Antibody mutations against a bacterial CHC2-type zinc finger protein

The target is a bacterial zinc finger CHC2-type domain-containing protein: MSLYFPAVWLDELRERADIIQVISAYVSLKKRGSKYVGLCPFHNEKTASFTVDADKQLYYCFGCKAGGSVIQFVMDIERMDFQEATKYLAEQFNIPLPKAQTPHPDELKRKSK

The starting antibody, with heavy chain (HC) and light chain (LC) each numbered sequentially: VH: EVQLVQSGAEVKKPGASVKVSCKASGYTFTDNYSHWVRQAPGQGLEWMGRIRLKYGYTNYAQKFQGRVTMTRDTSISTAYMELSRLRSDDTAVYYCARWTLDYWGQGTLVTVSS VL: QSVLTQPPSVSEAPRQRVTISCSGSSSDGFFLGGHWYQQLPGKAPKLLIYYLDERPAGVSDRFSGSKSGTSASLAISGLQSEDEADYYCAALDERQFAWVFGGGTKLTVL

Co-folded model of the target and the binder:
């Protein structure tokens, strides 16, 4: 059963689930100013090209061009869909899920593998 | 040298399906996404969906749910987009693009006419 | 679905600076990143700027990106006739995990 996540609730999730804190569980990061750099977990490389931008709350890899928000990172690293990744982050940061409700009509029409 | 080479132009009748291929080279195919974007004549860019090439997971734009299927064959570094139940307003150039849309194929014109 | 709004056209004289804006619909509230693409007539789009202000190798420093409030902006300085093209912004809609393009801006160099 998919949940509908209100915009204000997602904003709280993104504030609480700091991308540096989340990604640091998977990637050894070195601080370089407002950015953090490490080896990309999504492709093999010997030169660090994986960057996490604390101000933008985004990651990107100059080598393989993977990138996105903390939610996208969890989707890719844990092989989760949006619903699963969002619930995973909420649990990790002790954010109560929204009350169960009828899925948004647009979400009922979506198909993903 | 990253390259994305697409299959050739196609002419289809309404109700048919089309499958466009996109062969990648110059990077590790399975570390990436393949995106599909179309552009009707004289119109803007329209994102259709993406596929996570290692695992096959897809996200489709709501407009194309139920009509589009994106697949890949990792043994030949090739992504595919199939659009079914074609209609005249599906006439467009179809592009494949890598992950954050940084490299694009040359485009494949699909013409749907009666 | 999320909408990105761009002016349909902008124009400016050679060697001057032009700015193209891109703003998201507040009803969706989920835009991340500001990416910019140049499309010359008959060509595939070319990435100019990603994640608001990052420039790929090989893209002239006459192209720059920035954020203004909730809007992204592309600036082109030292305008040249070869800059005449369509320019698209793009962003990720986090709710749908779907990419969204703006409607495009035609740049004319007078």

All structures and effects described here come from a structural model and are likely, but unverified, predictions.

1. What does HC Asn32Ser + Gly56Asp do to the starting template, which the model cannot place reliably on the target? The predicted effect is neutral. Placement stays uncertain after these CDR-H1 and CDR-H2 mutations, and the template is kept.

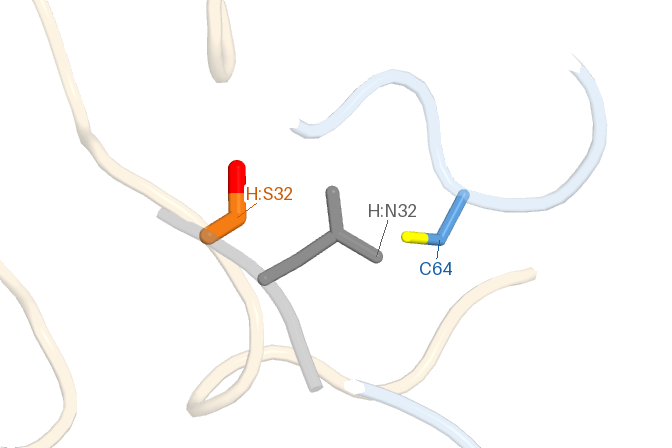
HC Asn32Ser is shown with target Cys64, with the old side chain gray, the new one orange and the target blue. Throughout, dashed lines are the polar contacts of just the one model drawn; the discussion ignores those that don't recur across predictions.

2. How does HC Tyr55Asp fare, at a CDR-H2 position with no assignable contacts? The modelled interaction gets much stronger, and this candidate becomes the template. Asp55 has no consistent target partner, so direct contacts do not explain the gain.

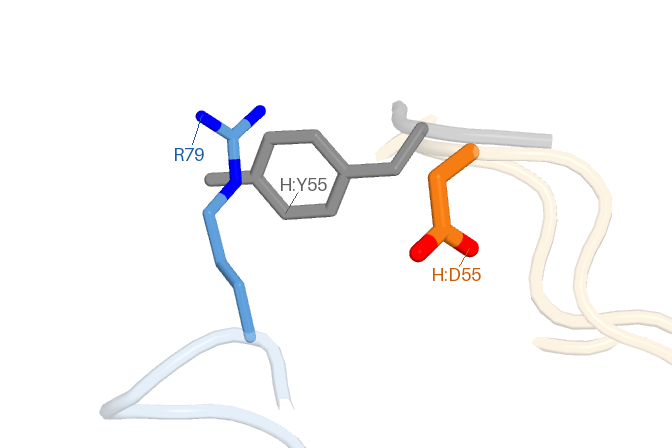
HC Tyr55Asp is shown with target Arg79.

3. HC Trp99 in CDR-H3 rests on target Ala66, while LC Arg95 in CDR-L3 hydrogen-bonds to target Tyr4 and lies against Leu10. What follows from HC Trp99Phe + LC Arg95Tyr? The calculation strongly disfavors it. No dependable binding geometry remains; the smaller ring, the loss of arginine's flexible reach, or both may be responsible.

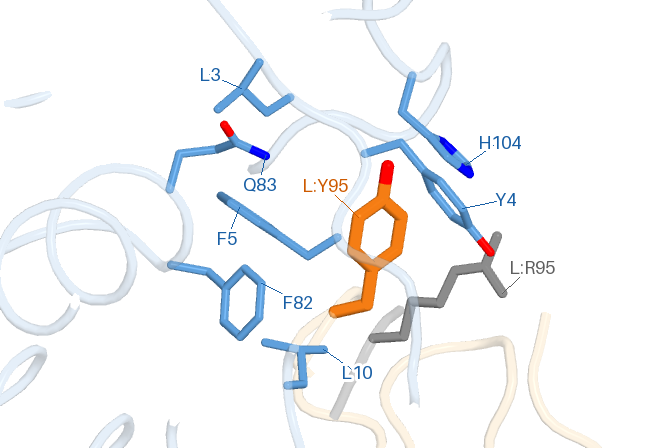
LC Arg95Tyr is shown with target Leu3, Tyr4, Phe5, Leu10, Phe82, Gln83 and His104.

4. In CDR-L3, LC Glu94 forms a salt bridge with target Arg14 and a hydrogen bond with Ser69. What is the effect of LC Glu94Tyr? The predicted effect is strongly negative, and the complex becomes ill-defined. Neutral, bulky tyrosine cannot form the salt bridge, which suggests that the carboxylate anchors this loop.

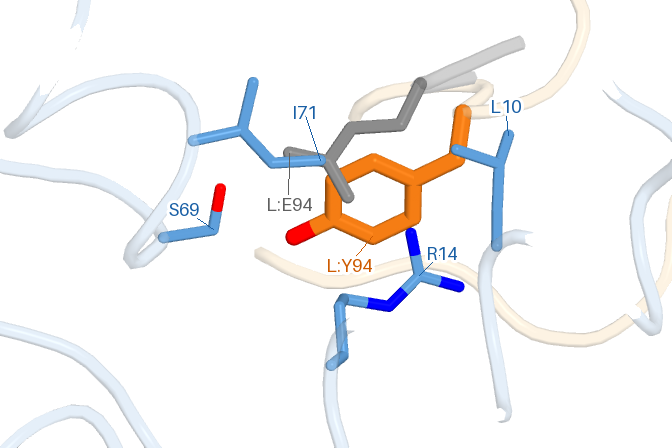
LC Glu94Tyr, overlaid on the earlier pose, is shown with target Leu10, Arg14, Ser69 and Ile71.

5. HC Tyr57 lies against target Asp81, and HC Thr100 touches target Gly67 and hydrogen-bonds to the Lys65 backbone. How does HC Tyr57Ser + Thr100Lys compare? By the model, it is much less likely to bind and has no settled position. Serine removes an aromatic surface, and lysine brings a long cation toward target Lys65; either could hurt.

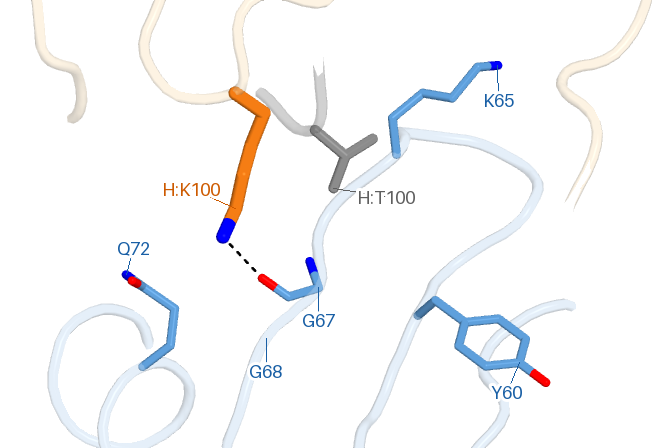
HC Thr100Lys is shown with target Tyr60, Lys65, Gly67, Gly68 and Gln72.

6. HC Tyr33 in CDR-H1 hydrogen-bonds to Gln72 and Asp76 on a target helix, and HC Tyr57 still meets target Asp81. What about HC Tyr33Val + Tyr57Ser? This is computed to be very unfavorable, with no reliable placement. Valine cannot make those hydrogen bonds, although the serine may also contribute.

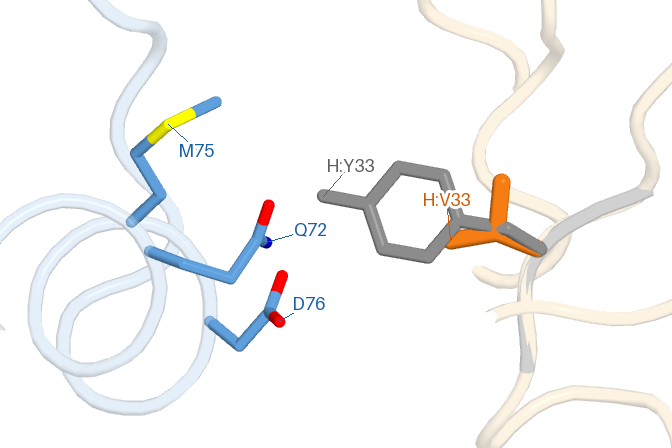
HC Tyr33Val, overlaid on the earlier pose, is shown with target Gln72, Met75 and Asp76.

7. LC Gly29 has no lasting contact, whereas LC Tyr51 in CDR-L2 covers target strand residues Leu58 and Tyr60 and makes backbone-mediated hydrogen bonds with Lys56 and Gly68. What does LC Gly29Leu + Tyr51Asp do? The modelled interaction gets much weaker, and the arrangement turns uncertain. A small, charged aspartate probably suits this hydrophobic patch poorly, though its effect is not isolated.

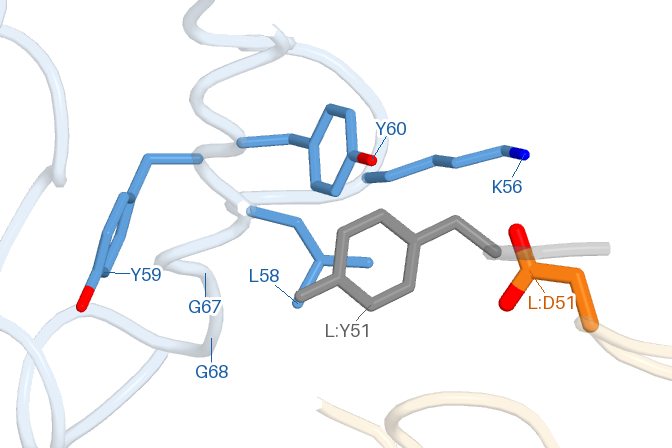
LC Tyr51Asp is shown with target Lys56, Leu58, Tyr59, Tyr60, Gly67 and Gly68.

8. Neither LC Gly29 nor LC Pro56 touches the target consistently. What comes of LC Gly29Asn + Pro56Glu? The calculation favors the pair, which enters the template. Glu56 in CDR-L2 forms a salt bridge with target Lys65, and LC Phe30 gains contact with target Arg14. The charge pair is a plausible reason, but Asn29, despite lacking a regular partner, may help by shaping CDR-L1.

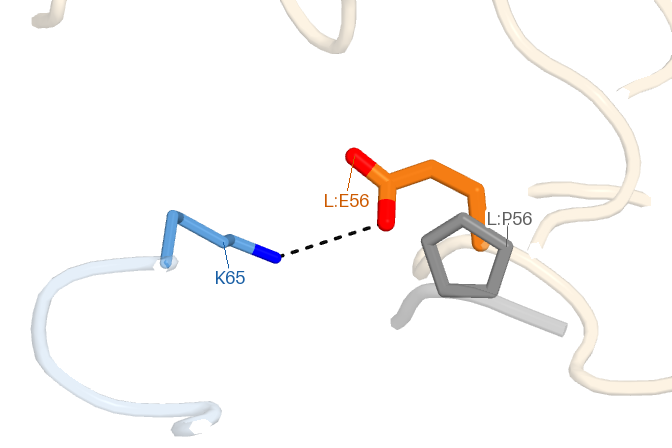
LC Pro56Glu is shown with target Lys65.

9. HC Tyr33 bonds to target Gln72 and Asp76, and LC Phe30 leans on target Asp11 and Arg14. How does HC Tyr33Ser + LC Phe30Gln perform? The predicted effect is negative. Ser33, probably too short, loses its hold, and Gln30 retains only Arg14. Despite some gains elsewhere, HC Arg50 and Arg52 also lose hydrogen bonds, suggesting a looser heavy-chain grip.

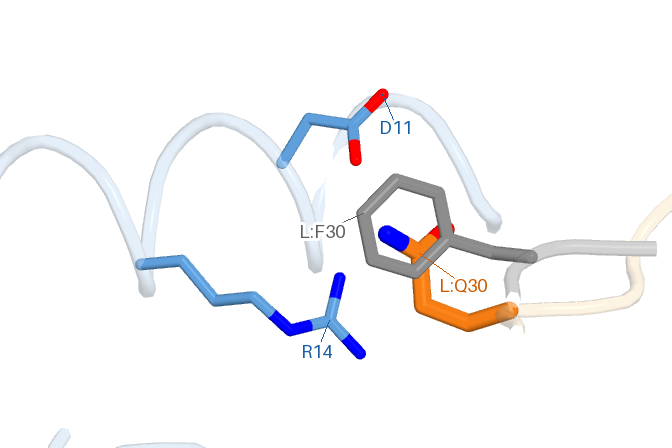
LC Phe30Gln is shown with target Asp11 and Arg14, the old binder overlaid on the new pose.

10. LC Asp53 pairs with target Lys56, and LC Glu94 with target Arg14 and Ser69. Where does LC Asp53Gln + Glu94Pro lead? The candidate is far less likely to bind, by the model, which no longer places it with confidence. Removing two salt-bridging acids is the likely cause, and proline may also distort CDR-L3.

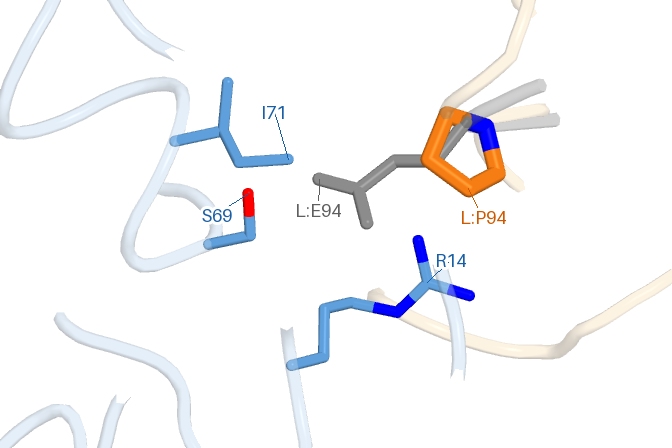
LC Glu94Pro, overlaid on the earlier pose, is shown with target Arg14, Ser69 and Ile71.

11. With HC Tyr57 on target Asp81 and LC Tyr51 on target Leu58, Tyr60 and Gly67, what does HC Tyr57Met + LC Tyr51Met bring? It is computed to be highly unfavorable. Met57 only grazes target Met75. Met51 keeps the packing but loses the hydrogen bond to the target Gly68 backbone, and LC Glu54 loses target Tyr60. New CDR-H3 bonds to target Lys65 apparently cannot make up for replacing two tyrosines.

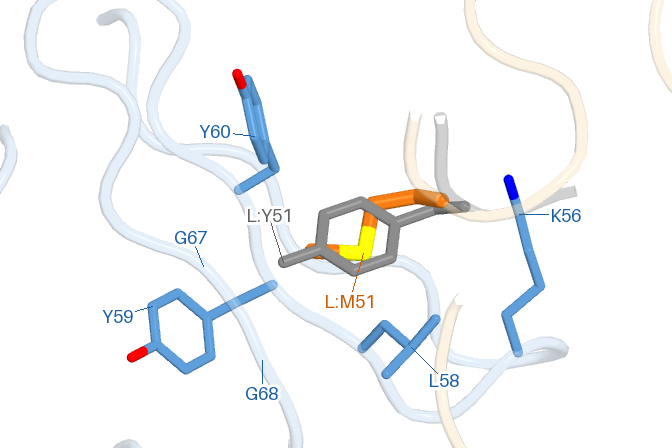
LC Tyr51Met is shown with target Lys56, Leu58, Tyr59, Tyr60, Gly67 and Gly68.

12. LC Leu32 brushes target Ser69. LC Glu54 forms salt bridges with target Lys35 and Lys56 and hydrogen-bonds to Tyr60, while sitting near the like-charged LC Asp53. What is the result of LC Leu32Ile + Glu54Val? The modelled interaction gets stronger, making this the template. Val54 nestles against target Tyr60 and Phe62, and Ile32 lightly touches target Leu58. Hydrophobic packing and relief of charge repulsion may outweigh the lost salt bridges, though the two mutations cannot be separated.

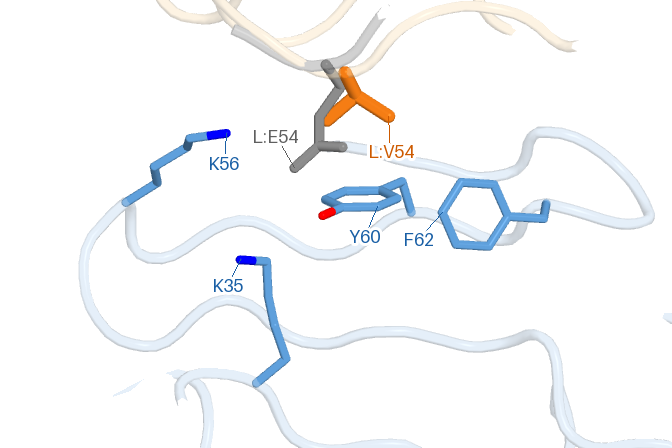
LC Glu54Val is shown with target Lys35, Lys56, Tyr60 and Phe62.

13. In CDR-H2, HC Arg52 forms a salt bridge with target Asp76 and bonds to the Met75 and Met80 backbones, while HC Lys54 lies against the like-charged target Arg79. How is HC Arg52Asp + Lys54Gln judged? The calculation disfavors it heavily. Both new residues merely skim target Arg79, and HC Tyr33 loses target Gln72 and Asp76. HC Asp55 gains a salt bridge with target Arg79, but losing the arginine's network probably costs more.

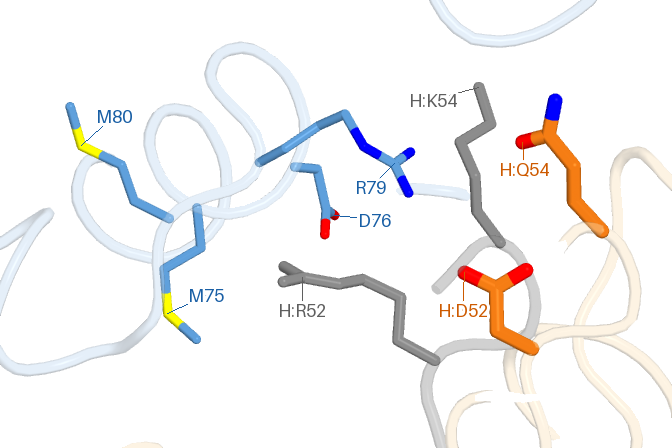
HC Arg52Asp + Lys54Gln is shown with target Met75, Asp76, Arg79 and Met80.

14. LC Phe30 sits on target Leu10 and Arg14, and the framework residue LC Tyr50 on target Tyr60 and Phe62. What happens with LC Phe30Met + Tyr50His? The predicted effect is markedly negative. Met30 keeps both partners and adds target Ala7, while His50 loses target Phe62. Reduced aromatic packing may be involved, but the contacts hardly explain so large a drop.

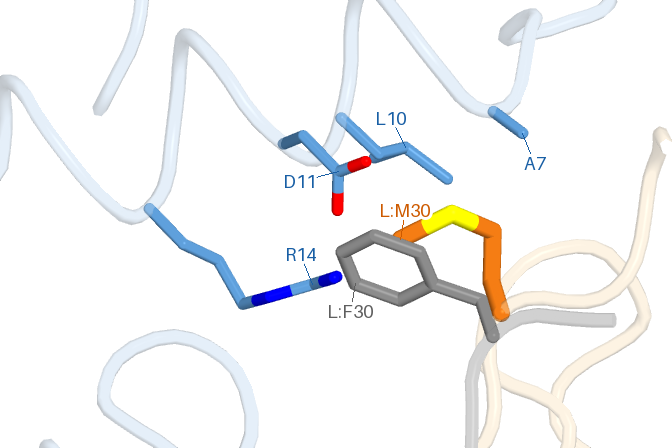
LC Phe30Met is shown with target Ala7, Leu10, Asp11 and Arg14.

15. HC Tyr33 hydrogen-bonds to target Gln72 and Asp76, and LC Ile32 just reaches target Leu58. What does HC Tyr33Phe + LC Ile32Thr change? The modelled interaction gets far weaker. Phe33 only grazes target Asp76, and Thr32 makes faint contacts. HC Arg50 loses its bond to target Gln72, and HC Arg52 its links to target Met75 and Asp76. The missing hydroxyl may have organized this network, although Thr32 could share the blame.

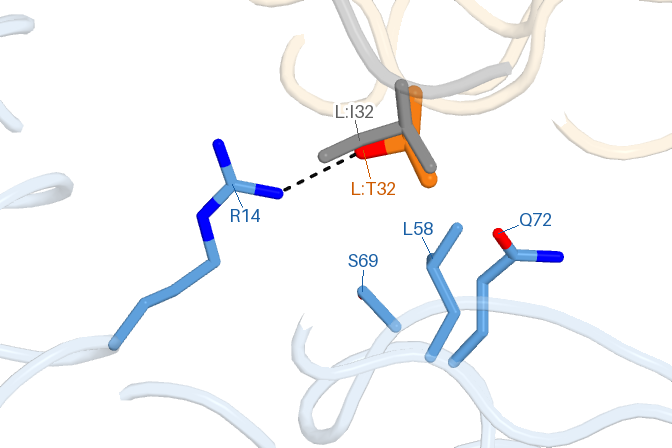
LC Ile32Thr is shown with target Arg14, Leu58, Ser69 and Gln72.

16. LC Phe30 contacts target Leu10 and Arg14, and LC Tyr51 spans target Lys56, Leu58, Tyr60, Gly67 and Gly68. How does LC Phe30Tyr + Tyr51Leu turn out? It is computed to be strongly unfavorable. Tyr30 preserves its contacts, but Leu51 retains only target Tyr60, which LC Val54 now loses. Position 51 therefore seems to need more than hydrophobicity.

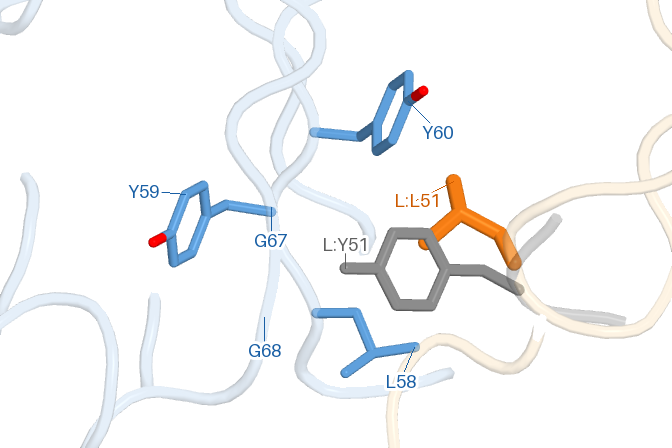
LC Tyr51Leu is shown with target Leu58, Tyr59, Tyr60, Gly67 and Gly68.

The best design is candidate 12, carrying HC Tyr55Asp and LC Gly29Asn + Leu32Ile + Glu54Val + Pro56Glu. It has a confidently modelled interface and is predicted to bind far better than the start.

Its sequence is: VH: EVQLVQSGAEVKKPGASVKVSCKASGYTFTDNYSHWVRQAPGQGLEWMGRIRLKDGYTNYAQKFQGRVTMTRDTSISTAYMELSRLRSDDTAVYYCARWTLDYWGQGTLVTVSS VL: QSVLTQPPSVSEAPRQRVTISCSGSSSDNFFIGGHWYQQLPGKAPKLLIYYLDVREAGVSDRFSGSKSGTSASLAISGLQSEDEADYYCAALDERQFAWVFGGGTKLTVL

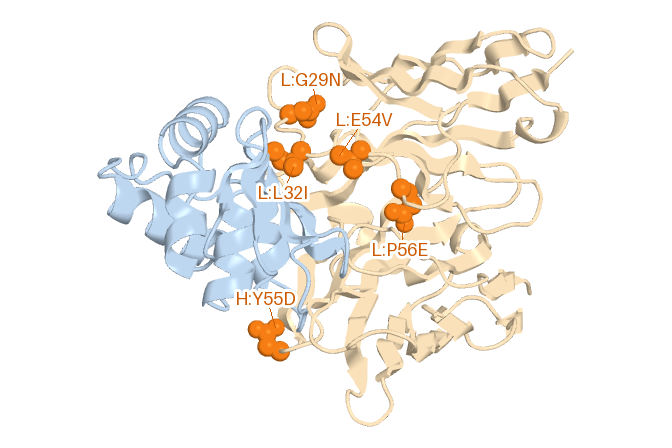
The final complex is shown with the target pale blue, the binder pale orange and the mutated side chains as orange spheres.

The predictions favor aromatic and hydrophobic cover for the target's Leu58, Tyr60 and Phe62 patch, supplied by LC Tyr50, Tyr51 and Val54, with Tyr51 also hydrogen-bonding to the target backbone. Around it, they favor acids facing basic residues: LC Asp53, Glu56 and Glu94 meet target Lys56, Lys65 and Arg14, respectively. LC Phe30 and Arg95 add packing on target Leu10.

The target helix bearing Gln72 and Asp76 appears to want long hydrogen-bond donors, namely HC Tyr33, Arg50 and Arg52, with HC Trp99 and Tyr57 providing broad rings nearby. Aspartate is favored over tyrosine at HC 55, despite having no steady contact.

The calculations argue against removing the acid at LC 94, reversing the charge at HC 52, or replacing the interface tyrosines, even with similar residues, though most of this evidence comes from paired mutations. Not every salt bridge needs keeping: beside another binder acid and the target's aromatic rings, a small hydrophobic side chain may serve better.